# Mutations in a minibinder against RNA polymerase subunit sigma-24

The target is RNA polymerase subunit sigma-24 from Ruminococcus.

Target sequence: MTEKELITLLSEDPRRGLEQAVRQYTPYIMKIVRTKLDGICTKEDLEETVSDVFMMFYRYVTENKNEIGSVKALLAVMSRRRCADVYEKALKHRDDIPIDELAEFPAEEQRNDDREYLNEAMHRLGQPDEEIFIRKYFFGQDSRSIAKEMGMRHNTIDKRISRGLKKLKKILEEGQ

Starting binder sequence: MDFDLEGMSPDEIFLRFDELLEEFGPAFLDGILRAEKESIASGDDDAFEQVVAYSVFYLRNYDR

Folding the sequences together gives this model.
Amino acid sequence: MTEKELITLLSEDPRRGLEQAVRQYTPYIMKIVRTKLDGICTKEDLEETVSDVFMMFYRYVTENKNEIGSVKALLAVMSRRRCADVYEKALKHRDDIPIDELAEFPAEEQRNDDREYLNEAMHRLGQPDEEIFIRKYFFGQDSRSIAKEMGMRHNTIDKRISRGLKKLKKILEEGQ
Amino acid sequence: MDFDLEGMSPDEIFLRFDELLEEFGPAFLDGILRAEKESIASGDDDAFEQVVAYSVFYLRNYDR
């Protein structure tokens, strides 16, 4: 089902819309939840977290008549928010964890800081270079396609990519 | 982690992102950061561009 069709279904029949969202996005949400919480929480806790995300989503949809731009994006935001809460709670109860498992947990906290390190560097590129980099490296567009869609010259796109890479290198060197 | 990113283009990572994330999981970010340090230290601009491609792909998957 397309995002437009699902948004329409959620507006007209929220319960059926939820059922379709669960069928369509459970693997996606579970992947986010596993990435954040695997090795810290039980499998049952992971499954409960996924269920909580969909219930939070359902409440948002039914309590707010606001326009939803993307169901997938909203679920991802709610997943990250819920996982952060679950992760924090799990860390507060770590005194019962064997020493071997304590050596395995610190990577998750370092992982969050390291993710933000990279994310901040990308934001310092500024626009239009952030969009250019997303189009090139995430969407796999070539420079001619990027130029056409953004109303720019092909050579300007190439020049901005080259300068953006140099800027990122300098930014990342500073964070070392 | 010995995550080998060498020889993978941005297009290959885009097509295989779910597989790579599943296979390497939490170590994927550590591999990116190690490759970053190595590419900067060596001055290898092609390796650094690959690190940028990996970083953009990783962040967009978690920033939605």

All structures and outcomes described here are computed predictions, and none has been tested experimentally.

1. The first mutant combines D18Q and Y62N in the binder, whose Asp18 and Tyr62 graze target Lys31 and Arg115, respectively. Predicted affinity is much lower than for the starting design, which remains the baseline. The mutant cannot be placed reliably, and such faint contacts do not explain the loss.

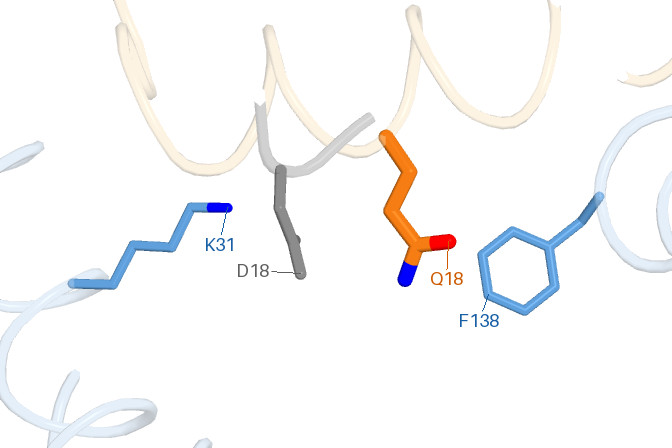
D18Q near target Lys31 and Phe138, with the old side chain gray, the new one orange and target residues blue. These views use one predicted model apiece and draw its polar contacts as dashes; a bond that most other predictions lack is treated as absent in the text.

2. D18E, N61S and D63R come together: Asp18 grazes target Lys31, Asn61 has no lasting partner, and Asp63 forms a salt bridge with target Arg115. Predicted affinity is higher, and this becomes the baseline. Arg63 hydrogen-bonds to the target backbone at Asp38 and Glu101, while Glu18 and Ser61 make only light contact. Binder Asp11 gains salt bridges with target Arg80 and Arg81. These polar links may help, although no single mutation can be credited.

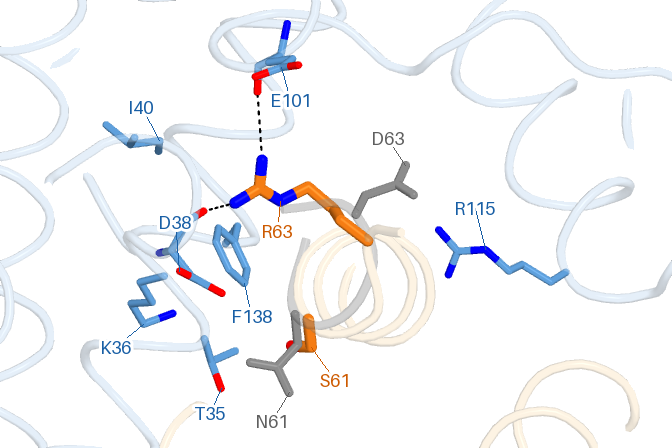
D63R and N61S with target Thr35, Asp38, Glu101, Arg115 and Phe138.

3. I40R and V56F replace Ile40 in helix 2, against target Leu172 and Glu173, and Val56 in helix 3, against target Phe105, Met122 and Tyr137. The result is far lower predicted affinity. Arg40 leaves target Leu172 for Gln176, Phe56 meets target Met122, Phe133 and Ile134, and binder Glu36 loses target Tyr117. The larger side chains may disturb the fit.

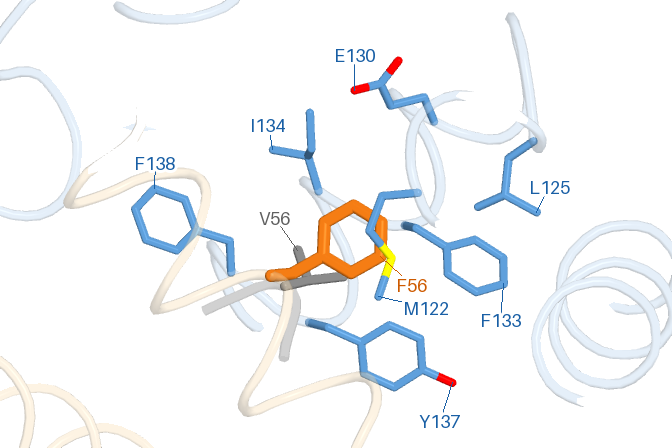
V56F among target Met122, Phe133, Ile134 and Tyr137.

4. F57M changes a helix 3 residue resting on target Phe138. With higher predicted affinity, this mutant becomes the baseline. Met57 keeps that contact, while binder Phe14 leaves target Tyr137, Phe138 and Gly140 for Ile32 and Ala76, and the backbone of binder Pro10 hydrogen-bonds to target Arg80. Flexible methionine may let helix 1 settle better.

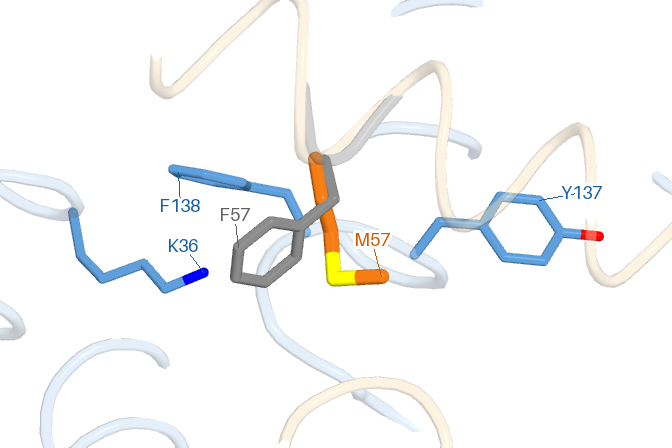
F57M beside target Lys36, Tyr137 and Phe138.

5. F14Y adds a hydroxyl to the helix 1 ring lying against target Ile32, Lys36, Ala76 and Arg80. Predicted affinity drops sharply, and no dependable pose emerges. This site may lack the room or a hydrogen-bond partner for the hydroxyl.

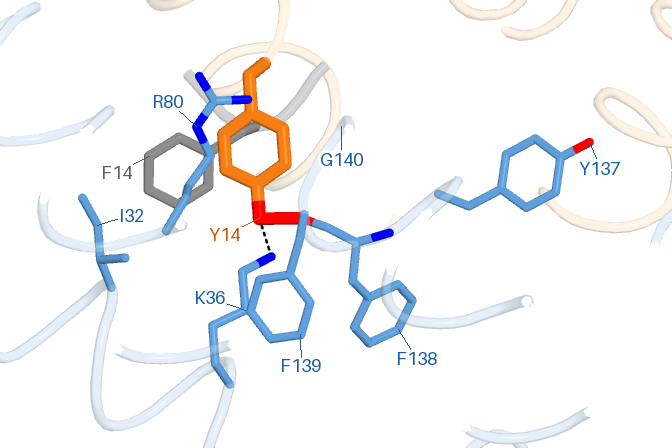
F14Y with target Ile32, Lys36 and Arg80.

6. K37E reverses the charge of a helix 2 residue that only brushes target Gln176. The mutant has much lower predicted affinity and an uncertain placement. Contacts offer little explanation, though extra negative charge may be unfavorable on an already acidic binder.

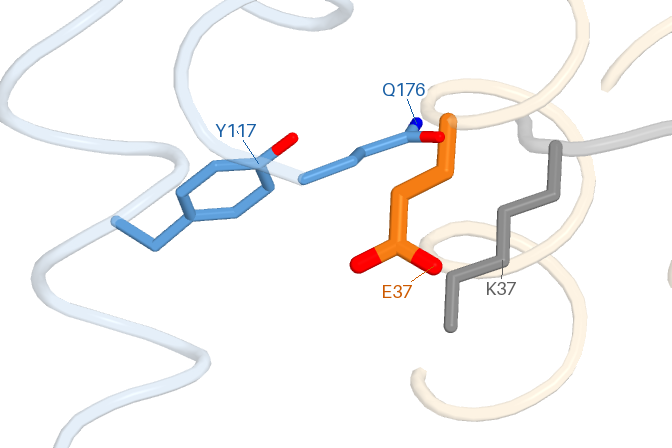
K37E near target Tyr117 and Gln176.

7. E22H and I40Q alter Glu22, marginally touching target Lys72, and Ile40, packed against target Lys169, Leu172 and Glu173. Predicted affinity is far lower. The binder docks differently, with His22 hydrogen-bonded to target Asp114 and Gln40 to target Ser162 and the Asp158 backbone. Losing a hydrophobic anchor at position 40 may contribute.

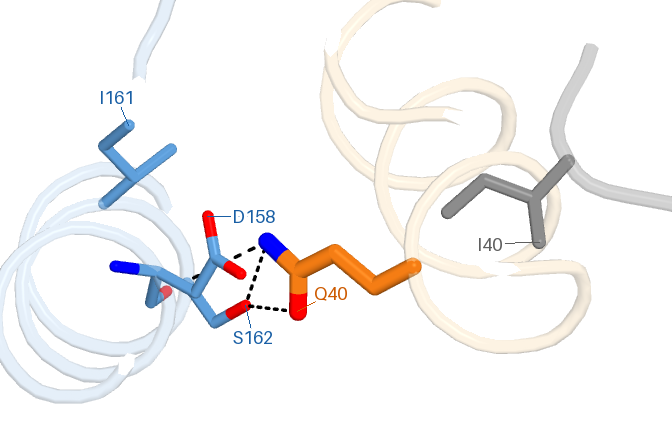
I40Q with target Asp158, Ile161 and Ser162.

8. F14Q and V56L replace the ring beside target Ile32, Lys36, Ala76 and Arg80 and the valine on target Met122 and Tyr137. A large fall in predicted affinity follows. The pose shifts: Gln14 hydrogen-bonds to target Lys36 and the Tyr137 backbone, Leu56 meets target Phe133, and binder Leu15 loses target Val77. The new polar bonds apparently cannot replace the lost packing.

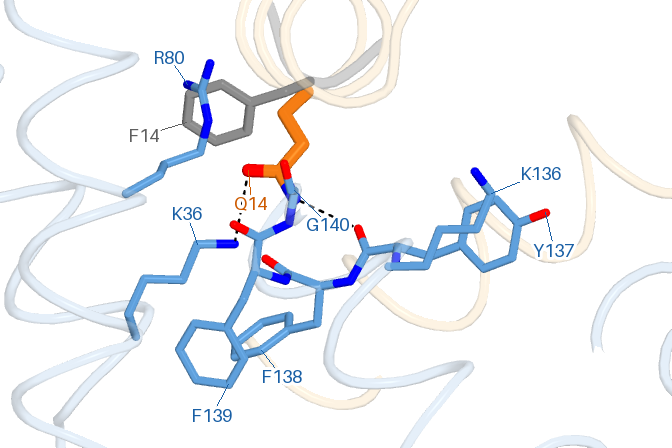
F14Q with target Lys36, Arg80 and Tyr137.

9. E36Y replaces a helix 2 glutamate that hydrogen-bonds to target Tyr117 and Gln176 and touches Leu172, while V56I enlarges the valine on target Met122 and Tyr137. Predicted affinity is essentially unchanged, so the baseline stays. Tyr36 lies against target Leu118 and Leu172, and Ile56 adds target Phe105 and Phe133. Added packing may offset the lost hydrogen bonds.

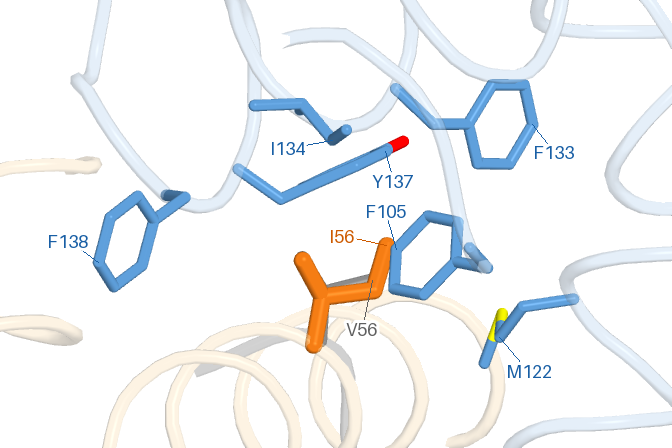
V56I among target Phe105, Met122, Phe133 and Tyr137.

10. L29Q puts an amide in helix 2 where leucine leans on target Asp114 and Arg115. Predicted affinity is much lower, with no reliable pose. Although both partners are charged, leucine probably covers their nonpolar carbons, a role less suited to glutamine.

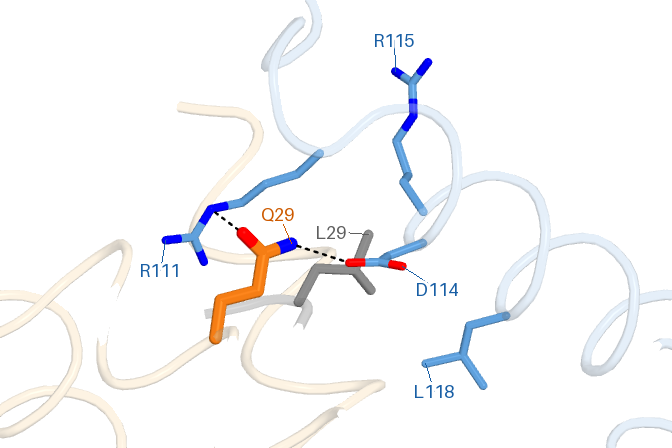
L29Q near target Asp114, Arg115 and Leu118.

11. L29I changes the same leucine, and R63K changes a loop arginine now only skimming target Asp38, Glu109 and Arg115. This pair gives far lower predicted affinity and no trustworthy placement. Side-chain shape may matter at position 29, but its effect cannot be separated from that of R63K.

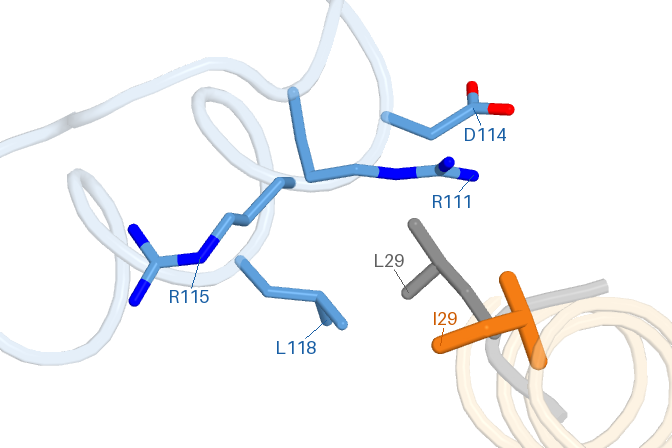
L29I near target Asp114, Arg115 and Leu118.

12. L59V shortens a helix 3 leucine that nestles among target Arg115, Leu118, Asn119 and Met122, with a backbone hydrogen bond to Arg115. Predicted affinity falls steeply, and the pose is unresolved. Valine probably cannot reach as deeply, and it also favors helices less.

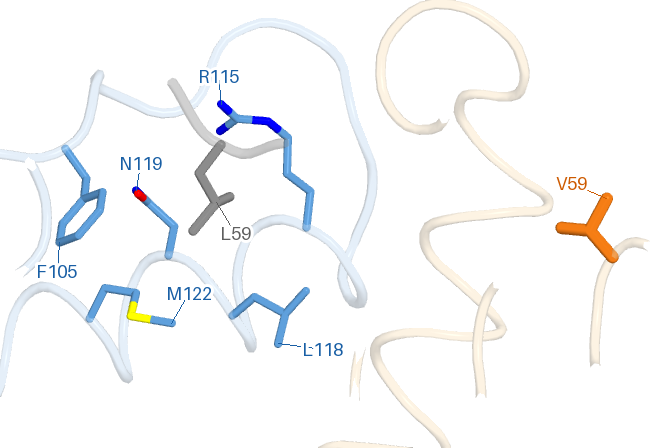
L59V among target Arg115, Leu118, Asn119 and Met122.

13. F14I, L33H and S61N affect all three helices. Phe14 occupies the site around target Ile32, Leu33 contacts target Asp114, Tyr117 and Leu118, and Ser61 brushes target Thr35 and Phe138. Predicted affinity is much lower, without a credible pose. Either losing the ring or making position 33 more polar could contribute.

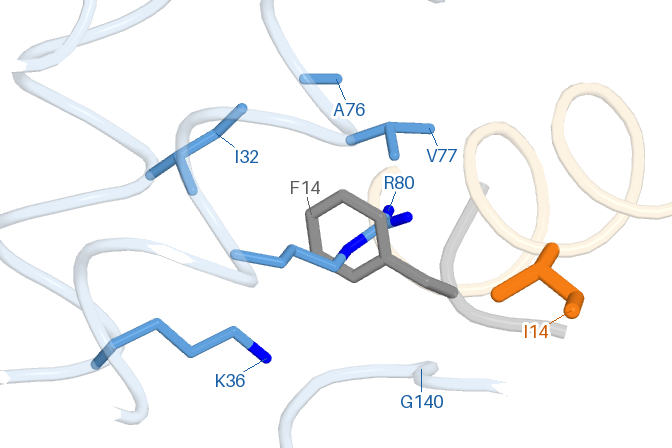
F14I with target Ile32, Lys36, Ala76 and Arg80.

14. F14L, L15K and Y62F change that same ring, its neighbor Leu15 on target Ala73 and Val77, and Tyr62, whose backbone hydrogen-bonds to target Arg115. Together they lower predicted affinity greatly. Phe62 keeps its bond, but Leu14 merely grazes target Phe138, Lys15 has no stable partner, and binder Pro10 and Asp11 lose their bonds to target Arg80. Helix 1 appears to lose its grip.

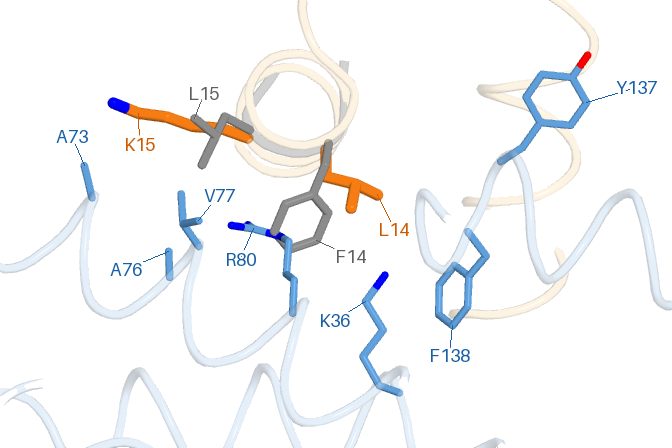
F14L and L15K with target Ala73, Val77, Arg80 and Phe138.

15. L33F and M57V replace Leu33, on target Asp114, Tyr117 and Leu118, and Met57, on target Phe138. Predicted affinity is lower. Both new residues keep those partners, but despite gains elsewhere, binder Phe14 loses target Ile32 and Ala76, and binder Pro10 its bond to target Arg80. These contacts arrived with Met57, suggesting that its removal is involved.

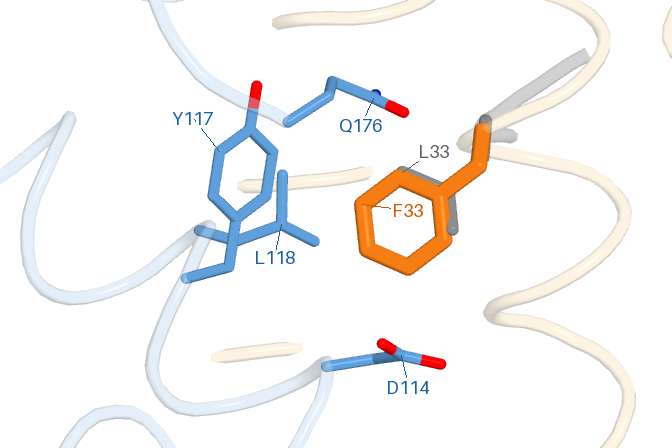
L33F beside target Asp114, Tyr117 and Leu118.

16. P10E and E36L replace Pro10, whose backbone bonds to target Arg80, and Glu36, which hydrogen-bonds to target Tyr117 and Gln176 and touches Leu172. Predicted affinity is higher, making this the baseline. Glu10 forms a salt bridge with target Lys136, Leu36 retains target Leu172, and binder Ser55 and Val56 gain target Leu118 and Phe133, respectively. The charge pair, the nonpolar packing or both may be responsible.

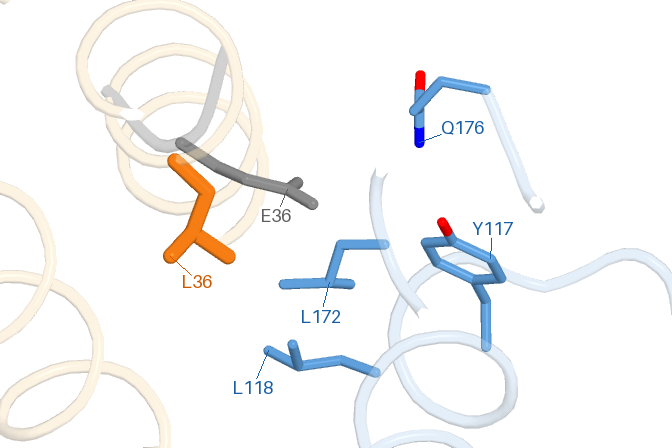
E36L with target Tyr117, Leu172 and Gln176.

17. S9T adds a methyl group to a loop serine with no persistent target contact. Predicted affinity stays about level, and the baseline is retained. Thr9 likewise finds no partner, which probably explains the lack of effect.

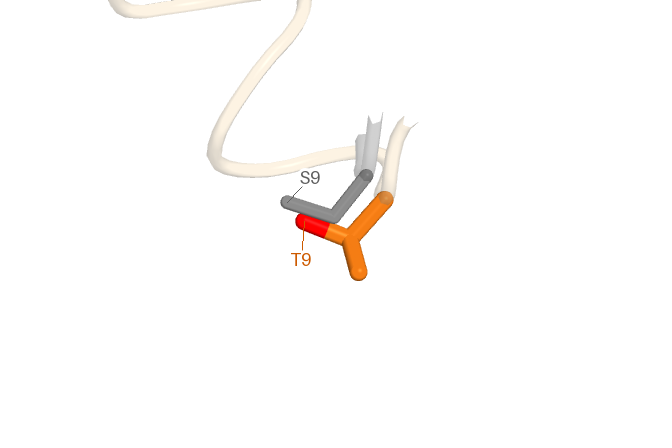
S9T, with no target residue close enough to be drawn.

The best design is mutant 16, carrying P10E, D18E, E36L, F57M, N61S and D63R. Its interface is confidently modelled, and its predicted affinity is far higher than that of the starting design.

Final binder sequence: MDFDLEGMSEDEIFLRFEELLEEFGPAFLDGILRALKESIASGDDDAFEQVVAYSVMYLRSYRR

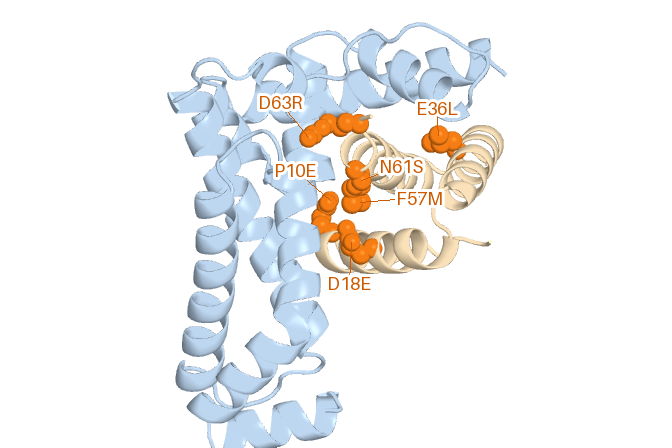
The final complex, with the target pale blue, the binder pale orange and side chains that differ from the start as orange spheres.

The predictions favor hydrophobic anchors on all three binder helices. On helix 1, Phe14 covers target Ile32 and Ala76, and Leu15 covers target Ala73 and Val77. On helix 2, Leu29 and Leu33 lie along target Asp114, Arg115 and Tyr117, while Leu36 and Ile40 meet target Leu172. Helix 3 sets Phe48 and Val52, neither of them varied, against target Leu165 and Leu168. It also supplies a compact branched residue at 56, flexible methionine at 57 and leucine at 59 to the surface around target Met122 and Phe138.

Around this core, the favored design pairs binder Glu10, Glu18 and Asp45 with target Lys136, Lys31 and Lys169, and directs binder Arg60 and Arg63 to the target backbone. The clearest changes to avoid are tyrosine at 14, glutamine at 29, glutamate at 37 and valine at 59, each of which alone sharply lowers predicted affinity. Other replacements of Phe14, polar residues at 15, 33 or 40, and phenylalanine or leucine at 56 also appear disfavored, though that evidence comes only from combined mutations.